# Side-chain replacements in a minibinder against a CRISPR-associated protein

The binder covers a surface formed by a strand, a proline-rich loop and a helix of a CRISPR-associated protein from the Bacteroidota/Chlorobiota group. Aromatic and aliphatic side chains lie there beside several arginines.

Target sequence: MLINLSNHPATSWGAPQRAAAAPYGPIEDWPFPAIPPEWDDRQVAALAQRYARRITDRLREAGPGPHAVHVMGEQTFTCTLVRLLQQKGILCLAATSHRIVEEDPTRGRKIAYFRFVRFRKYPVCLQSS

Starting binder, 71 residues: GEERMVFDVKMFLGSERAARELLEAFLAAPPSEGRQVLSDAVEANKAELTKDEFEVLLSLLKRYQAAVRAQ

Co-folded model of the target and the binder:
């Protein structure tokens, strides 16, 4: 199972990205939480701990793998959640893309879009915990 | 929006129904009673929250309540 924790639902993914996700089987879209800018690190950590627990429970309920969690959003929450999931042996992925800028010949302005390249594993932290 | 908030509350309470019930009760209550409304819902659903998790959920609910009332 792939849990997509981002604000870019899998129904909006192009064929290359869906193909890269296919080895994990079913995709489940989880909206990325809004992280209030006034929160400190303890508040971010408390939310991330709750998400890590629910993700872990959902992946166990889904049965044997392969499993992954695609995490794309606010960086302090993402860093914390990825660390917690990796401590549980859960594979965490980011999506990489090229930002393509093209001229719109009918409007005389530039258009930007993203072309998916790959899922990239979040590196495992080497610090003791 | 409301569905985003329901999903966040579900992460704490473990039930979409409990999340919707809490959200409705929290929005109906005066802001001064929000902590008690949350405490009652946590107790009723036997949610095992740490102190920090309780305060985070309270913060999310208060922020949402303020946003709804500004509309």
């Amino acid at each position: 199972m792939l849990i997509n924790l981002s604000n870019h639902p899998a129904t909006s993914w192009g064929a290359p990205q869906r193909a890269a996700a296919a080895p994990y089987g079913p995709i489940e879209d989880w909206p990325f939480p809004a992280i209030p800018p006034e929160w400190d690190d303890r508040q971010v950590a408390a939310l991330a701990q709750r998400y890590a627990r629910r993700i872990t429970d959902r992946l166990r309920e889904a049965g044997p793998g392969p499993h992954a969690v695609h995490v794309m959003g606010e960086q302090t929450f993402t860093c914390t959640l990825v660390r917690l999931l990796q401590q549980k042996g859960i594979l965490c992925l980011a999506a990489t893309s090229h930002r393509i800028v093209e001229e719109d010949p009918t409007r005389g302005r530039k258009i930007a879009y993203f072309r998916f390249v790959r899922f990239r594993k979040y590196p495992v932290c080497l610090q003791s915990s | 929006g409301e569905e985003r908030m329901v999903f966040d509350v579900k992460m704490f309470l473990g039930s979409e129904r409990a999340a919707r019930e809490l959200l409705e009760a929290f929005l109906a209550a005066p802001p001064s009673e929000g902590r008690q409304v949350l405490s009652d819902a946590v107790e009723a659903n036997k949610a095992e929250l740490t102190k920090d998790e309780f305060e985070v959920l309270l913060s999310l609910l208060k922020r949402y309540q303020a946003a709804v009332r500004a509309q």

At the start, binder helix 1 reaches target Trp30, Pro31 and Tyr51, while binder helix 4 rests against target Pro36, Trp39 and Leu47. Every structure and binding effect described here is computed rather than measured. Each candidate carries replacements in the binder and is compared with the working design, the best up to that point.

## Phe7Leu and Val56Asn

When you put leucine in place of Phe7 and asparagine in place of Val56, predicted affinity falls sharply. In helix 1, leucine keeps target Pro31 but loses Trp30 and Tyr51. In helix 4, polar asparagine gains a hydrogen bond to the target's Gln43 backbone but gives up Ala46 and Leu47. Either loss of packing could be responsible.

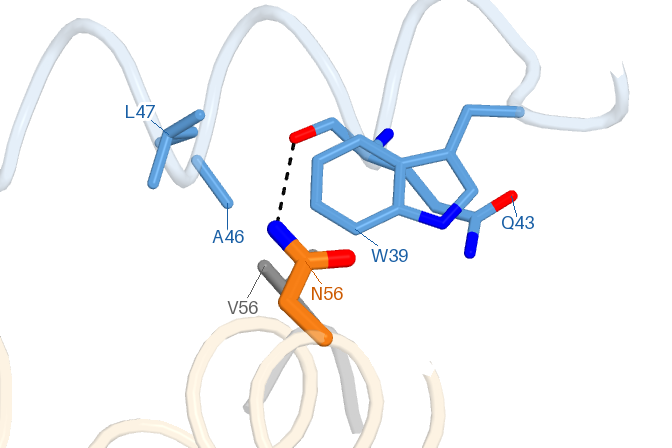
Asparagine (orange) in place of binder Val56 (gray), with target Trp39, Gln43, Ala46 and Leu47 in blue. Here and below, any dashes link polar atoms that lie close in one sampled model; the description keeps to bonds found in a majority of the models.

## Met11Trp

With tryptophan in place of Met11, modelled affinity sinks far below the working design's. The helix 1 methionine lies against target Trp30, Tyr51 and Arg54, whereas the variant cannot be placed reliably. A rigid double ring may not fit where a flexible chain does.

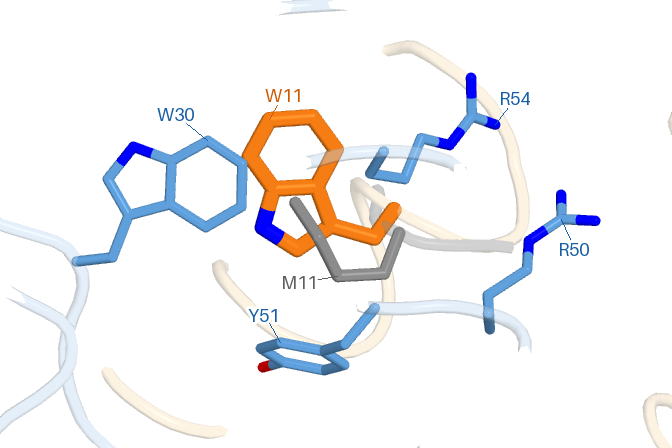
Tryptophan in place of Met11, with target Trp30, Arg50, Tyr51 and Arg54.

## Arg63His

For histidine in place of Arg63, the predicted change in binding is an increase. This helix 4 position stays against target Pro36 but loses its salt bridge to Glu38. Binder Leu60 now reaches target Pro36, and binder Asp8 reaches target Pro33 and Ala34, although binder Phe7 leaves target Tyr51. The shorter side chain may let the binder settle against the loop. His63 is carried forward.

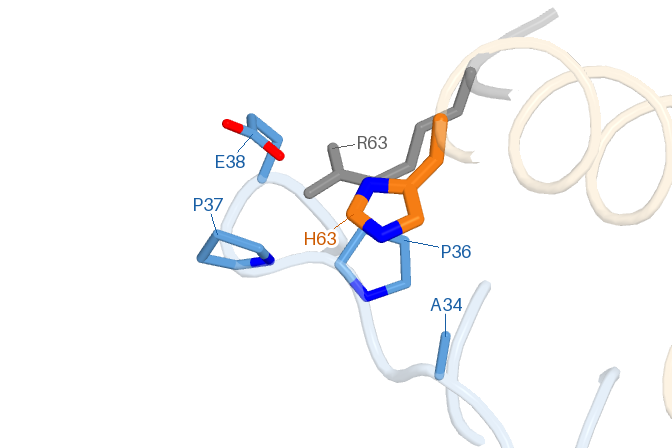
Histidine in place of Arg63, with target Ala34, Pro36, Pro37 and Glu38.

## Lys10Glu and Ala28Arg

The expectation is that glutamate in place of Lys10, with arginine in place of Ala28, weakens binding. Position 10 only grazes target Arg54 either way, and position 28, in helix 2, makes no lasting contact. Nearby backbone hydrogen bonding shifts toward target Arg50, but the contacts offer no clear explanation.

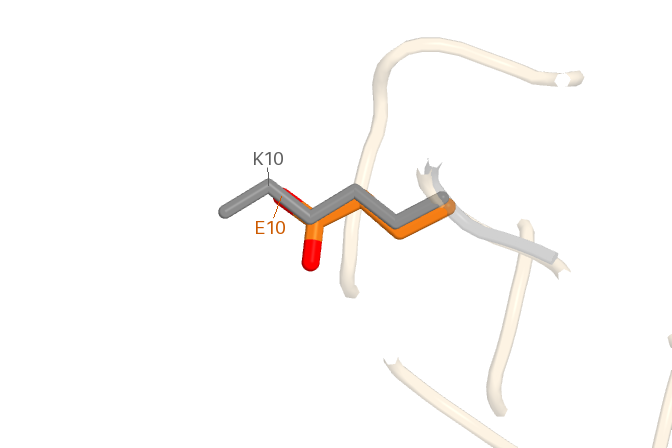
Glutamate in place of Lys10, with no target residue near enough to draw.

## Arg4Lys and Phe12Glu

With lysine in place of Arg4 and glutamate in place of Phe12, the modelled grip loosens greatly. Both sit in helix 1. Lysine keeps the hydrogen bond to the target's Phe32 backbone and gains Asn7, but loses Pro33 and Ala34. Glutamate forms salt bridges with target Arg50 and Arg54 while abandoning Leu47, which suggests that charge pairing may not repay lost nonpolar contact.

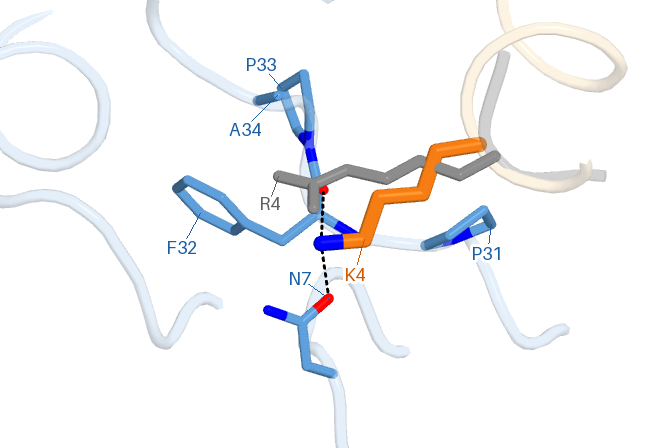
Lysine in place of Arg4, with target Asn7 and Pro31 through Ala34.

## Arg4His and Met11Gly

With histidine in place of Arg4 and glycine in place of Met11, the binder is predicted to bind much worse. Histidine touches target Pro31 but lacks arginine's hydrogen bonds to the loop. Glycine has no side chain to lay against target Trp30, Tyr51 and Arg54, and may also destabilize helix 1.

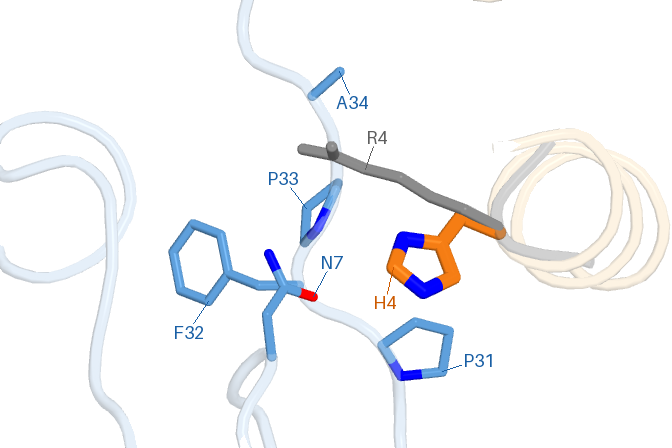
Histidine in place of Arg4, with target Asn7 and Pro31 through Ala34.

## Asp8Pro and Arg17Ala

Putting proline in place of Asp8 and alanine in place of Arg17 raises computed affinity. Aspartate's hydrogen bonds to target Ala34 and Tyr51 disappear, and proline only brushes Pro33 and Tyr51. Position 17, in helix 2, has no steady contact before or after. The contacts do not explain the gain, and proline usually strains a helix. Both replacements join the working design.

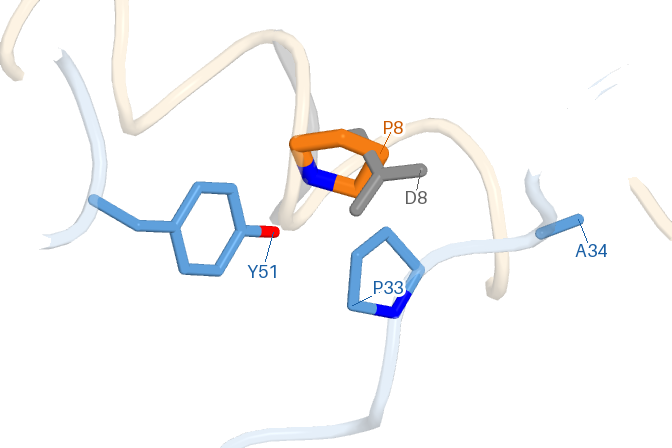
Proline in place of Asp8, with target Pro33, Ala34 and Tyr51.

## Phe7Asp

The candidate with aspartate in place of Phe7 drops far below the working design in predicted affinity. It keeps target Pro31 but loses Trp30. A short, charged side chain is probably a poor substitute for a ring on this nonpolar patch.

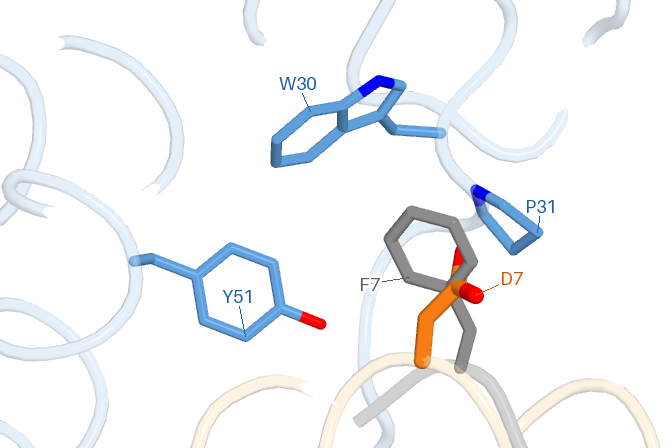
Aspartate in place of Phe7, with target Trp30, Pro31 and Tyr51.

## Leu49Tyr and Leu60Lys

For tyrosine in place of Leu49 and lysine in place of Leu60, the computed change in binding is a large decrease. Leu49, in a binder loop, hardly meets target Arg50, while binder Leu60 nestles against target Pro36 and Trp39. No reliable bound arrangement emerges for the variant. Burying lysine's charge is a plausible cause, though tyrosine may contribute.

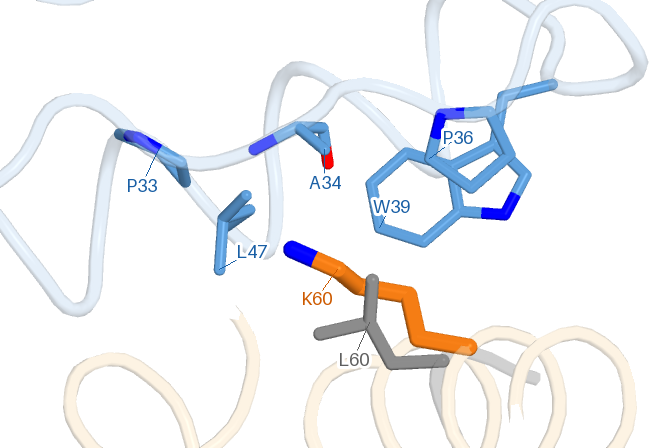
Lysine in place of Leu60, overlaid on the earlier design's pose, with target Pro36, Trp39 and Leu47.

## Phe7Val and His63Met

Valine in place of Phe7, with methionine in place of His63, is expected to weaken binding greatly. Methionine preserves the contact with target Pro36, but valine reaches only Pro31. As with leucine and aspartate at this position, losing target Trp30 is a likely cost.

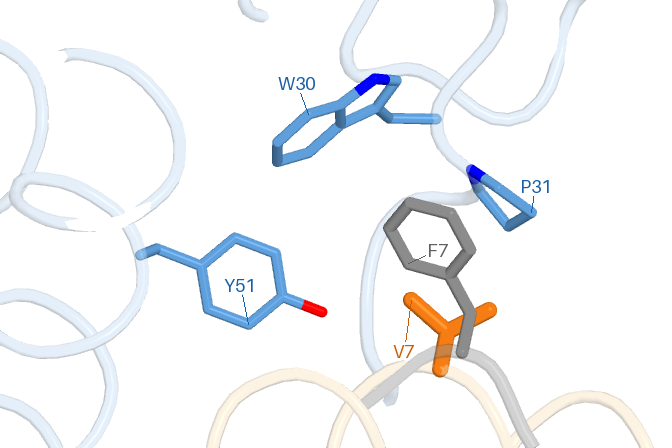
Valine in place of Phe7, with target Trp30, Pro31 and Tyr51.

## Leu13Tyr

With tyrosine in place of Leu13, the predicted grip loosens. Either residue at this helix 1 position only skims target Arg54, so the larger ring adds little, and the contacts leave the decline unexplained.

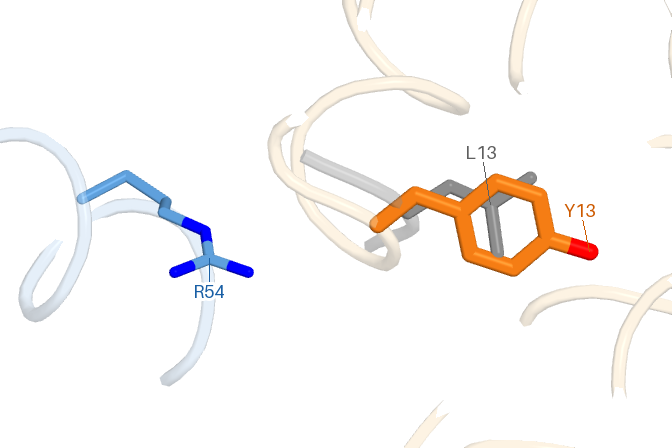
Tyrosine in place of Leu13, with target Arg54.

## Phe12Arg

With arginine in place of Phe12, the modelled binder binds far worse. Phenylalanine rests on target Leu47 and Arg50, while the variant has no dependable placement. Arginine probably sacrifices that packing and brings positive charge to an already positive helix face.

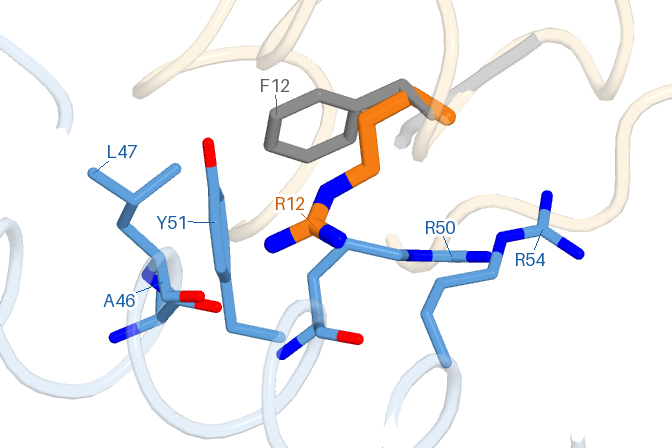
Arginine in place of Phe12, overlaid on the earlier design's pose, with target Leu47, Arg50 and Arg54.

## Pro8Ala and Glu48Asp

When you put alanine in place of Pro8 and aspartate in place of Glu48, predicted affinity rises. Alanine, like proline, hardly meets the target, and loop position 48 keeps its backbone hydrogen bond to target Arg50. Binder Arg4 gains packing against target Pro31. Alanine may suit helix 1 better, but the two effects cannot be separated. Both replacements are carried forward.

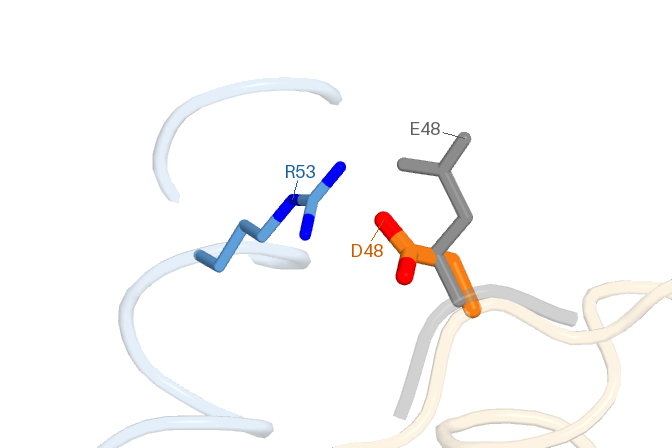
Aspartate in place of Glu48, with target Arg53.

## Phe7Trp and Glu53Gln

With tryptophan in place of Phe7 and glutamine in place of Glu53, computed affinity stays about level with the working design's. Tryptophan holds both target Trp30 and Pro31, as a large aromatic ring might be expected to. In helix 4, glutamine trades a salt bridge with target Arg50 for packing against Ala46 and Arg50. Neither replacement is kept.

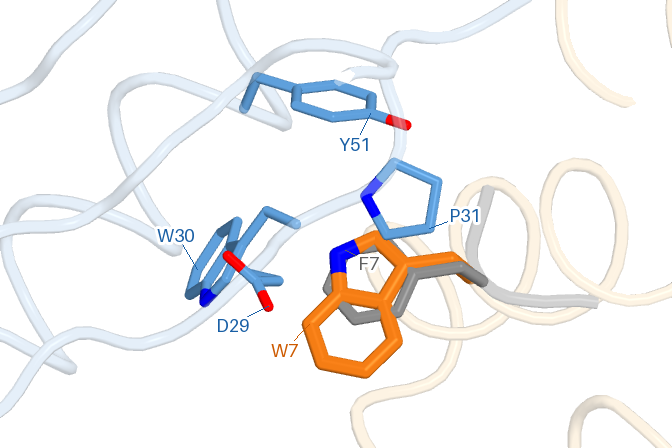
Tryptophan in place of Phe7, with target Asp29, Trp30, Pro31 and Tyr51.

## Arg4Glu and Leu60Pro

For glutamate in place of Arg4 and proline in place of Leu60, the predicted change in binding is a steep decrease. Glutamate retains target Pro31 but loses Phe32 and Pro33. Proline loses target Pro36, scarcely reaches Trp39 and may distort helix 4.

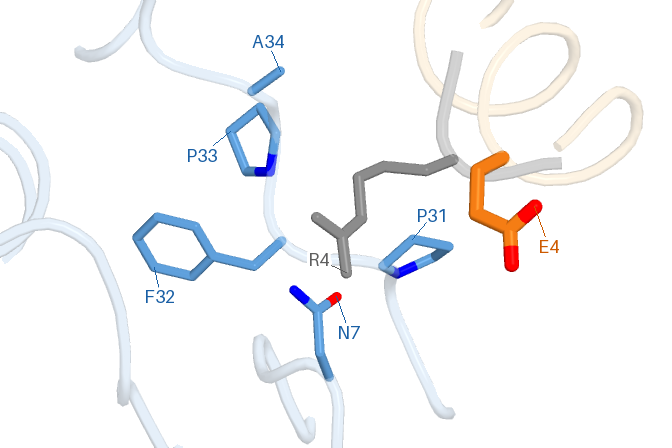
Glutamate in place of Arg4, with target Asn7 and Pro31 through Ala34.

## Leu60Pro and Ala67Glu

Proline in place of Leu60, with glutamate in place of Ala67, is expected to weaken binding severely. Position 67 has no steady contact either way. Proline again gives up leucine's packing, and binder Val56, Ser59 and His63 lose contacts with target Leu47, Trp39 and Pro36, respectively. This points to a disturbance along helix 4.

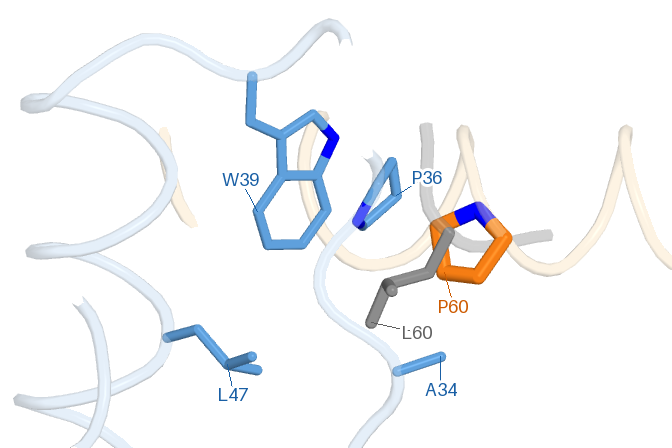
Proline in place of Leu60, with target Ala34, Pro36, Trp39 and Leu47.

## Arg4Asp and His63Ala

With aspartate in place of Arg4 and alanine in place of His63, the modelled grip neither tightens nor loosens appreciably. Aspartate loses target Phe32 and Pro33, keeping Pro31, and alanine leaves target Pro36. Those contacts may be dispensable, or a new salt bridge between binder Asp48 and target Arg53 may compensate. The working design stays unchanged.

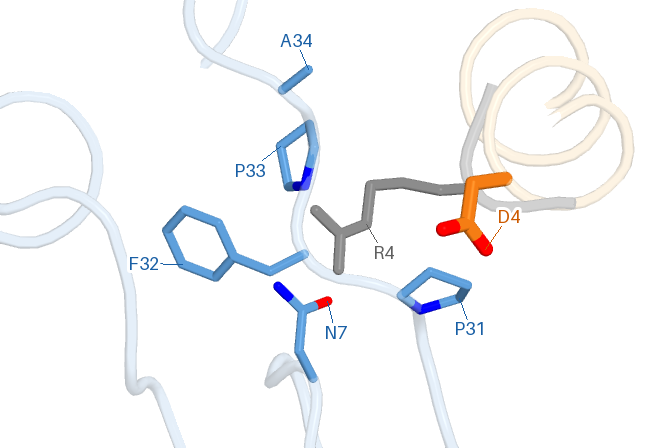
Aspartate in place of Arg4, with target Asn7 and Pro31 through Ala34.

## Arg4Leu and Phe7His

With leucine in place of Arg4 and histidine in place of Phe7, the binder is predicted to bind worse. Leucine keeps only target Pro31. Histidine still meets target Trp30 and Pro31, but its smaller, more polar ring may pack less well. Either replacement could carry the cost.

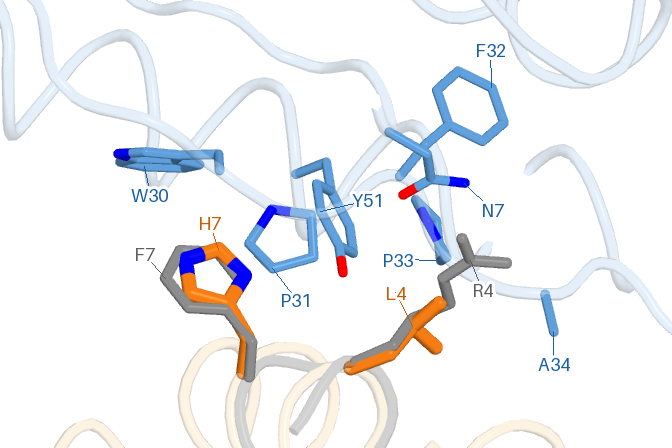
Leucine in place of Arg4 and histidine in place of Phe7, with target Trp30 through Ala34 and Tyr51.

## The final design and what the target favors

The best design has alanine in place of both Asp8 and Arg17, aspartate in place of Glu48 and histidine in place of Arg63. It is predicted to bind far better than the start, with a confidently modelled interface.

Final sequence: GEERMVFAVKMFLGSEAAARELLEAFLAAPPSEGRQVLSDAVEANKADLTKDEFEVLLSLLKHYQAAVRAQ

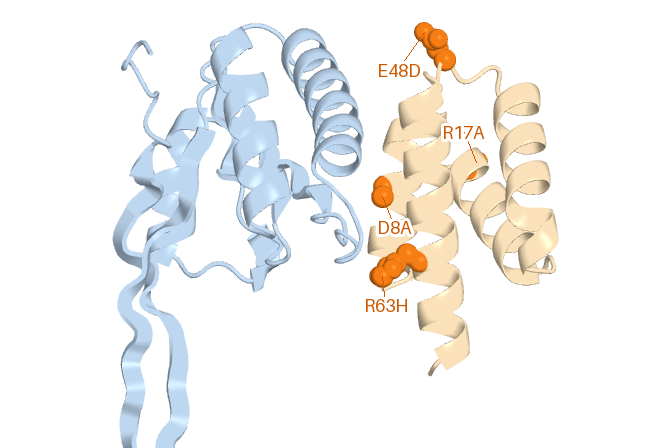
The final complex, with the target pale blue, the binder pale orange and side chains that differ from the start as orange spheres.

The predictions favor a preserved nonpolar core. On binder helix 1, that means a large aromatic ring at position 7 for target Trp30 and Pro31, flexible methionine at 11 for target Trp30, Tyr51 and Arg54, and phenylalanine at 12 for target Leu47 and Arg50. On helix 4, aliphatic Val56 and Leu60 cover target Trp39, though their replacements all come paired with others. Around this core, binder Asp52 and Glu53 pair with target Arg42 and Arg50, and binder Ser59 hydrogen-bonds to target Trp39.

The predicted gains come with smaller side chains outside the core. The predictions disfavor charged or smaller residues within it, tryptophan at binder position 11 and proline at 60, and additional salt bridges do not by themselves signal a better design.